User: How can a small helical binder cover an oily patch while also satisfying the charged and polar groups around it? The target is a bacterial protein annotated as DNA polymerase subunit beta.

Target: MRAYIWDIPIPQQRVRDFCQRWKIAELSLFGSVLREDFGPDSDVDVLVTFSNDAQWSLYEWVEMIAELREIFGRDVDLLSRQSLRNPFRRHEILKTRETLYAA

Starting binder: HPPLTPRMKAIAAIIFDAIVELAEENGNVLDENGPFTDDQKNKIFDIAKKYLDDPDERQAVIMTAYEKYKELLNQ

Structure prediction before any mutation:
């Protein structure tokens, strides 16, 4: 389990609490945050898999991104598993992701 | 929630138009909180990122536009 993003420690309890409140079955990092080209201005790419009973409006989407920004200390790009339609992107993301939370 | 600058108000209007357009693509079905797909919610965020580098400003304009959309639905 990853303890740091660059020089910012990942608050594991806050990640767990976030996922439980937002009905997230899995939360993973992907993209540049897992590579050496991640820098001080890079966004954190976050993949979530929502539980089947989760239904979130744009209002909640905005709130989730704001909370993740506070948790990770960086701007966040939030992607849901359900929105991965491109098979090459889906394969690459799922192969390389690092999971921080699984229910 | 800080007050919007005139530029932020203009961007909020662009985002409001995008929200209305997405609702039309969904066939104007009809839940007044009509669940946009996760792709559509991300599209709205991408528009804000095109115009604003500050995440707090992006959040403010999106929330302003969405509240205006909800008010329209309640008329």
């Amino acid at each position: 389990m990853r303890a740091y993003i660059w020089d910012i420690p990942i608050p594991q309890q806050r990640v767990r609490d976030f996922c439980q409140r937002w009905k997230i079955a899995e939360l993973s990092l992907f993209g540049s945050v897992l590579r050496e080209d991640f820098g001080p201005d890079s966004d954190v790419d976050v993949l979530v898999t929502f539980s089947n009973d989760a239904q979130w409006s744009l209002y909640e989407w905005v709130e989730m991104i704001a909370e993740l920004r506070e948790i990770f200390g960086r701007d966040v790009d939030l992607l849901s598993r359900q929105s991965l339609r491109n098979p090459f992107r889906r394969h690459e993301i799922l192969k390389t992701r690092e999971t921080l939370y699984a229910a | 929630h800080p007050p919007l600058t005139p530029r932020m108000k203009a961007i909020a209007a662009i985002i409001f138009d995008a929200i209305v357009e997405l609702a039309e693509e969904n066939g104007n079905v009809l839940d007044e909180n009509g669940p946009f797909t996760d792709d559509q919610k991300n599209k709205i965020f991408d528009i804000a990122k095109k115009y604003l580098d500050d995440p707090d400003e992006r959040q403010a304009v999106i929330m302003t536009a969405y509240e205006k959309y909800k008010e329209l639905l309640n008329q």

Expert: The starting binder lays its second and third helices across target L58, Y59, W61 and V62, with salt bridges at the rim. All structures and binding changes here are computed, not measured in a lab.

User: Does D38->L improve, impair or maintain binding?

Expert: It likely impairs it severely. Binder D38, in helix 2, rests against target W61 and hydrogen-bonds to S80. Leucine cannot make that bond, which may explain why no reliable complex is predicted.

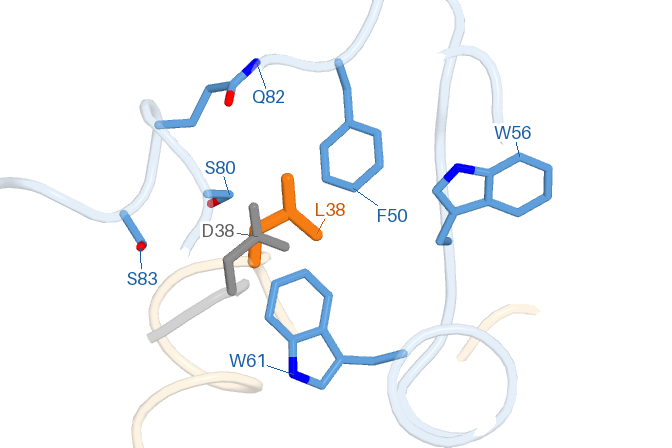
D38->L near target W61 and S80, with the old side chain gray, the new orange and target residues blue. Throughout, dashed lines are the polar contacts of just the one model drawn; some don't hold up in repeat predictions, and the text doesn't count them.

User: Is N42->Q affinity-enhancing, reducing or neutral?

Expert: Enhancing, by prediction, so it enters the working design. The longer helix 2 amide keeps its hydrogen bond to target W61 but drops one to the L78 backbone. Binder F45 also loses some packing, so the contacts don't explain the gain.

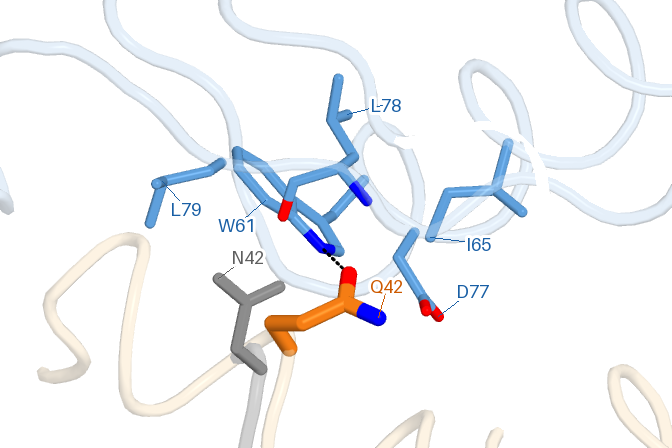
N42->Q with target W61 and L78.

User: How would you describe the impact of Q59->S?

Expert: Negligible, most likely, and Q59 stays. In helix 3, it packs against target V62, which serine only grazes. Binder F45 gains packing while Q42 leaves target W61, perhaps an even trade.

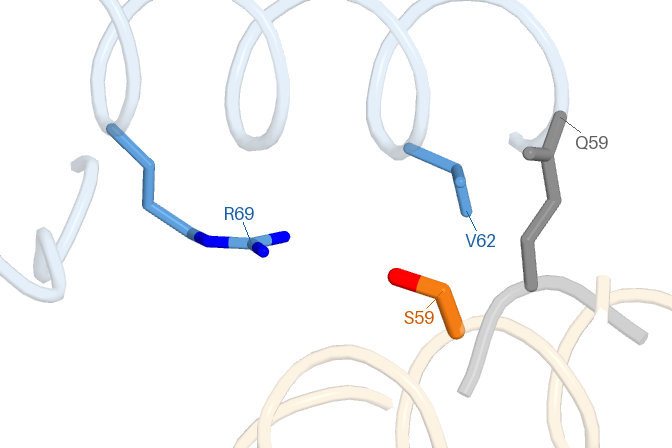
Q59->S with target V62 and R69.

User: I'm thinking about D38->T + E67->Y. Worth it?

Expert: Probably not; predicted binding falls sharply, with no dependable pose. The swaps remove carboxylates that hydrogen-bond to target S80 and, from helix 3, Y59. Either could be responsible.

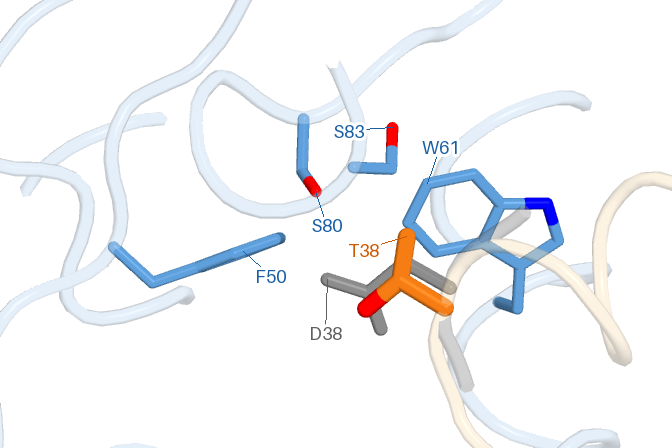
D38->T with target W61 and S80.

User: Should I44->F + F45->N go into affinity maturation?

Expert: No; it seems to undermine predicted binding badly. In helix 2, I44 touches target L58 and F45 covers I65. One swap adds bulk, the other puts a polar amide against an oily surface. Either might explain why the model cannot place this mutant.

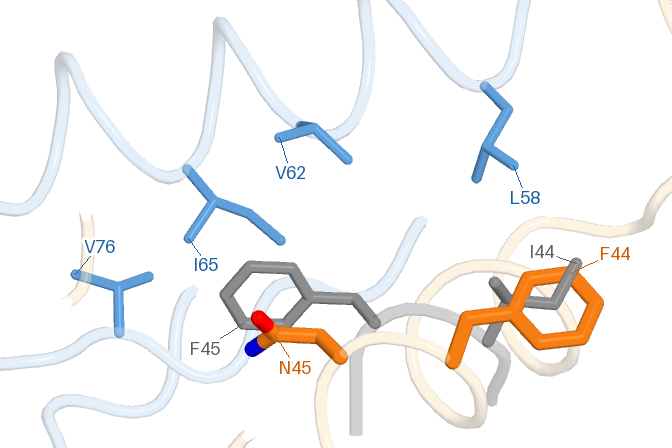
I44->F + F45->N with target L58 and I65.

User: Can you estimate the effect of I44->A?

Expert: It likely impairs binding greatly, leaving no convincing complex. Alanine is presumably too short to replace isoleucine against target L58, and may loosen the binder's own core.

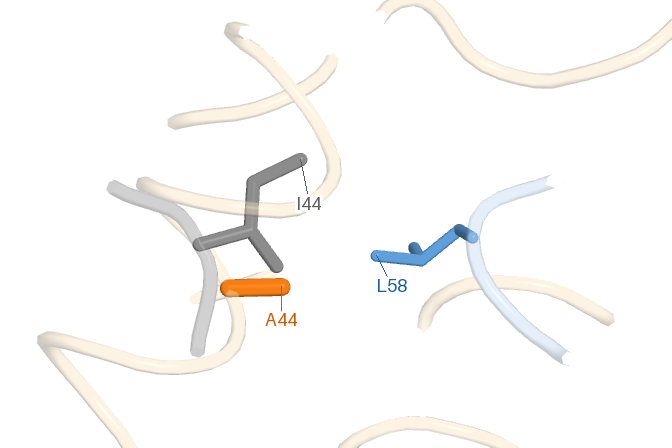
I44->A laid onto the earlier pose, beside target L58.

User: How would you categorise Y66->H?

Expert: As affinity-reducing in the model. Both rings pack from helix 3 against target L58 and Y59, but smaller, more polar histidine probably covers them less well.

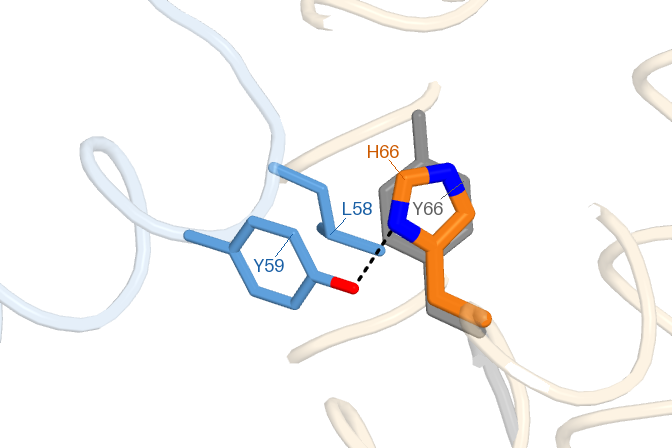
Y66->H with target L58 and Y59.

User: What impact does I44->L + E67->Q have?

Expert: Negative, most likely. Leucine still meets target L58, and glutamine still hydrogen-bonds to Y59. Binder I62 loses target V62 while F45 gains it. Altered shape or lost charge could be the cost.

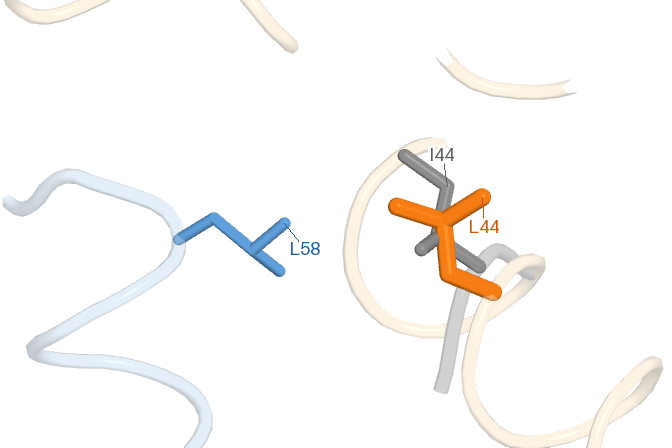
I44->L beside target L58.

User: Is D39->E worth making?

Expert: Not for binding; little change is expected, so D39 stays. This helix 2 acid only brushes target S83, and glutamate adds just a glancing contact with R85.

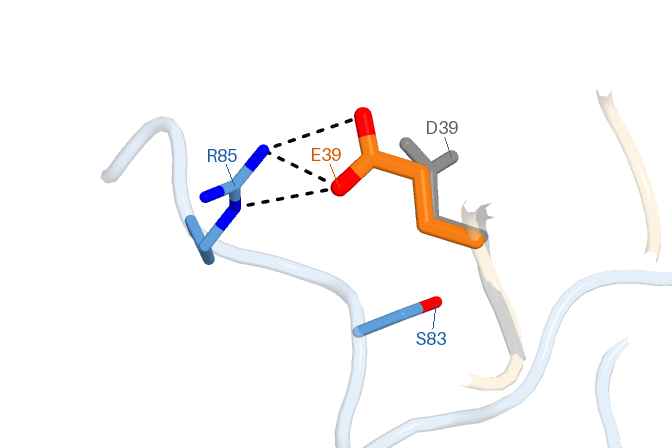
D39->E with target S83 and R85.

User: Should K41->L go forward?

Expert: No; predicted binding drops steeply and the pose becomes uncertain. From helix 2, lysine lays its carbon chain against target L58 and W61 while hydrogen-bonding to the W56 backbone. Leucine offers only the oily half of that arrangement.

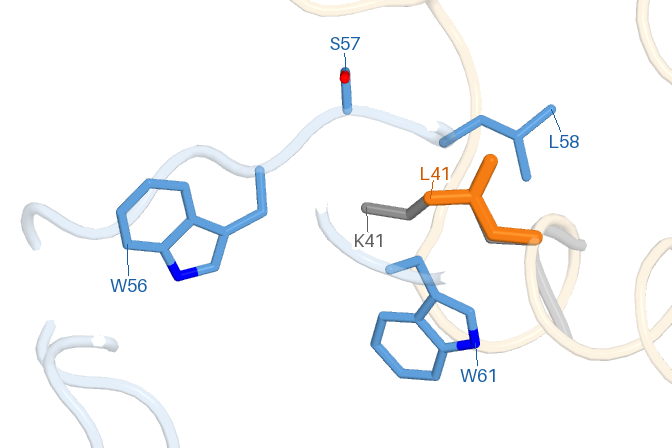
K41->L laid onto the earlier pose, near target W56, L58 and W61.

User: Does D38->Y + K41->L help, hurt or maintain binding?

Expert: It likely hurts, though less than K41->L alone. Tyrosine loses the hydrogen bond to target S80 but packs on F50, W61 and S80 and bonds to the A54 backbone. Leucine touches target S57, L58 and W61 without the W56 bond. Tyrosine's new contacts may partly compensate.

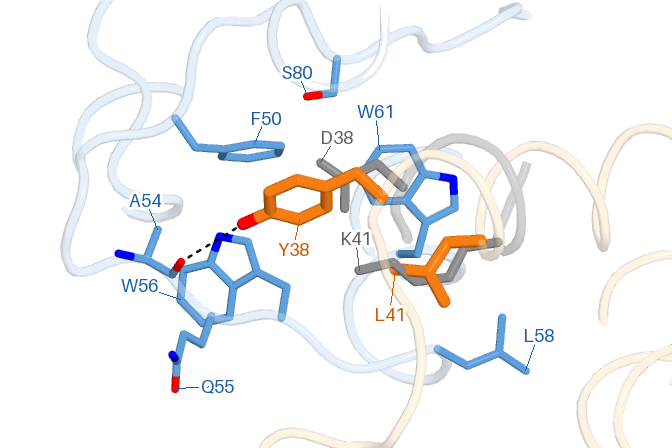
D38->Y + K41->L with target F50, A54, W56 and W61.

User: Which category fits I44->L + E67->H?

Expert: Affinity-reducing, by prediction. Leucine keeps target L58, but histidine loses the hydrogen bond to Y59. Packing shifts as in the other I44->L mutant, though neither pair isolates that swap.

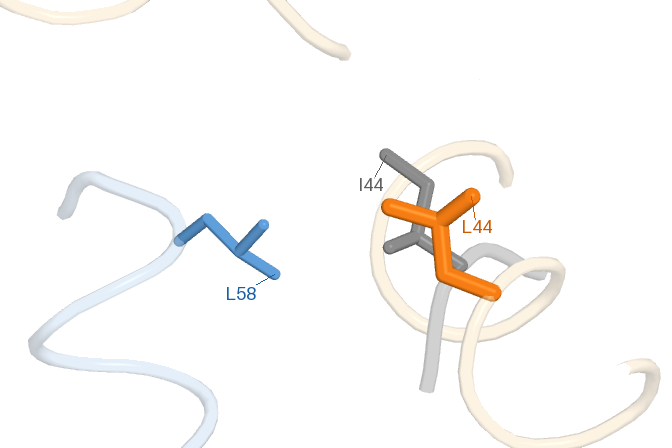
I44->L next to target L58.

User: How would you describe the effect of D38->R?

Expert: Strongly negative, most likely, with no trustworthy pose. A long, positive side chain probably cannot reproduce aspartate's compact fit against target W61 and S80.

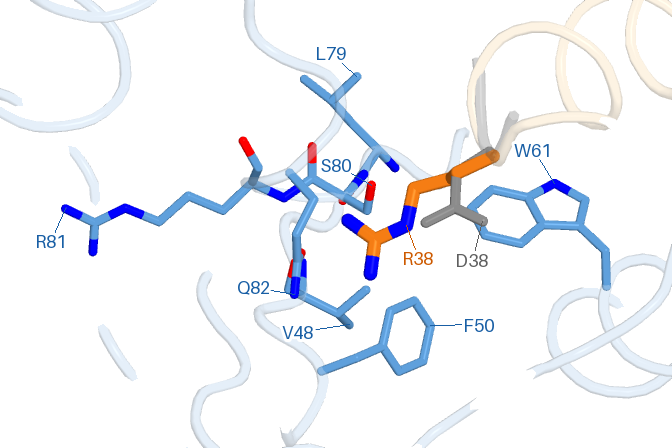
D38->R laid onto the earlier pose, near target W61 and S80.

User: What about E67->K, is it worthwhile?

Expert: Probably not; binding is predicted to fall. Glutamate can accept a hydrogen bond from target Y59, whereas positively charged lysine cannot and finds no lasting contact.

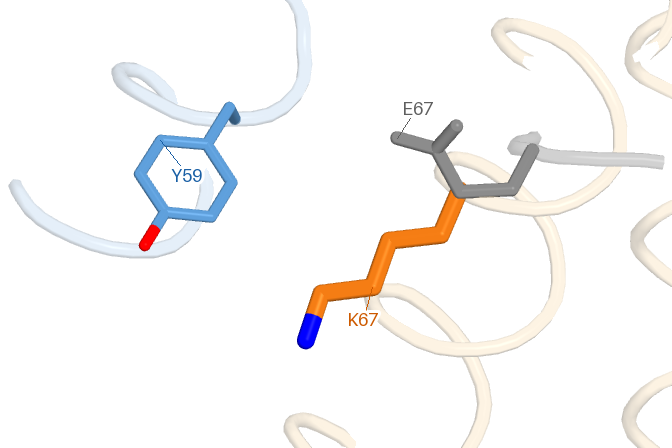
E67->K beside target Y59.

User: Does F36->L belong in the maturation round?

Expert: Yes; it seems to boost predicted binding and joins the working design. In the loop before helix 2, phenylalanine has no stable target contact and leucine just grazes L58. The benefit may come from the loop resettling: binder E32 now meets target Q55, and binder N33 hydrogen-bonds to the target W56 backbone.

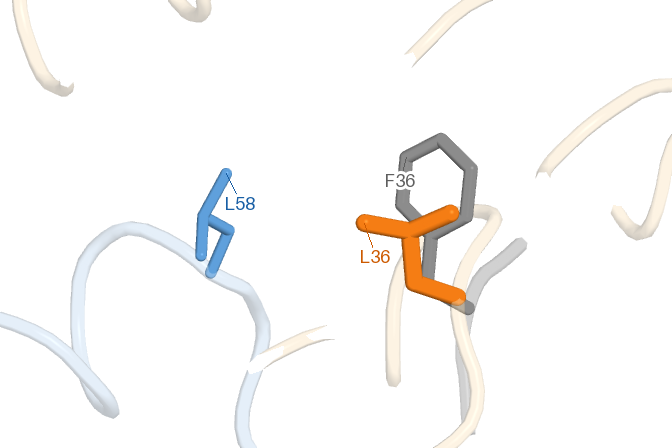
F36->L beside target L58.

User: What is your estimate for Q59->P + E67->D?

Expert: It likely improves binding, and both swaps are kept. Proline preserves the packing on target V62. E67 has no persistent contact in the F36->L design, whereas the shorter aspartate packs against target Y59 and hydrogen-bonds to it. That may help, but the two contributions cannot be separated.

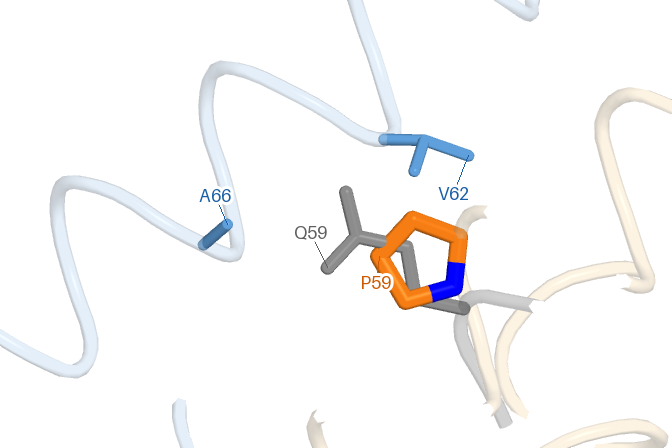
Q59->P with target V62 and A66.

User: Which design is best overall?

Expert: The one carrying F36->L + N42->Q + Q59->P + E67->D, with a confident modelled interface and far better predicted binding than the start.

Final binder: HPPLTPRMKAIAAIIFDAIVELAEENGNVLDENGPLTDDQKQKIFDIAKKYLDDPDERPAVIMTAYDKYKELLNQ

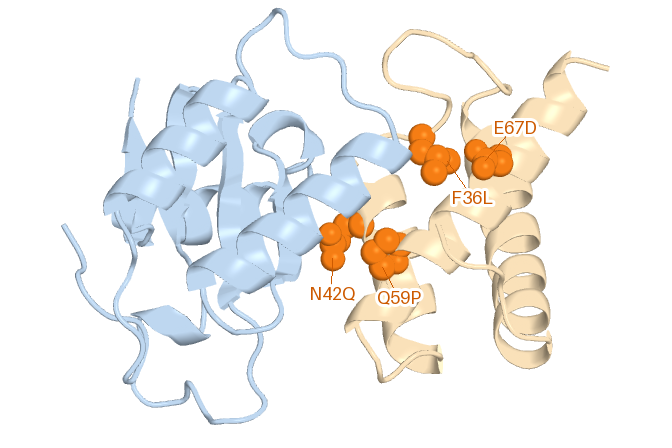
The final complex, target pale blue and binder pale orange, with changed side chains as orange spheres.

User: So what does this target want from a binder?

Expert: The predictions favor hydrophobic cover over target L58, Y59, V62 and I65, supplied by binder I44, F45, I62, M63 and Y66. Beside target W61, they favor side chains that both pack and hydrogen-bond: D38 to target S80, and K41 to the target W56 backbone. Binder K49, D56 and R58 form salt bridges at the rim, although no swap probes them.

They also prefer leucine at binder position 36, glutamine at 42, and aspartate at 67 together with proline at 59, while 39 and 59 tolerate some change. They argue against leucine or arginine at 38, leucine at 41, alanine at 44, histidine at 66 and lysine at 67.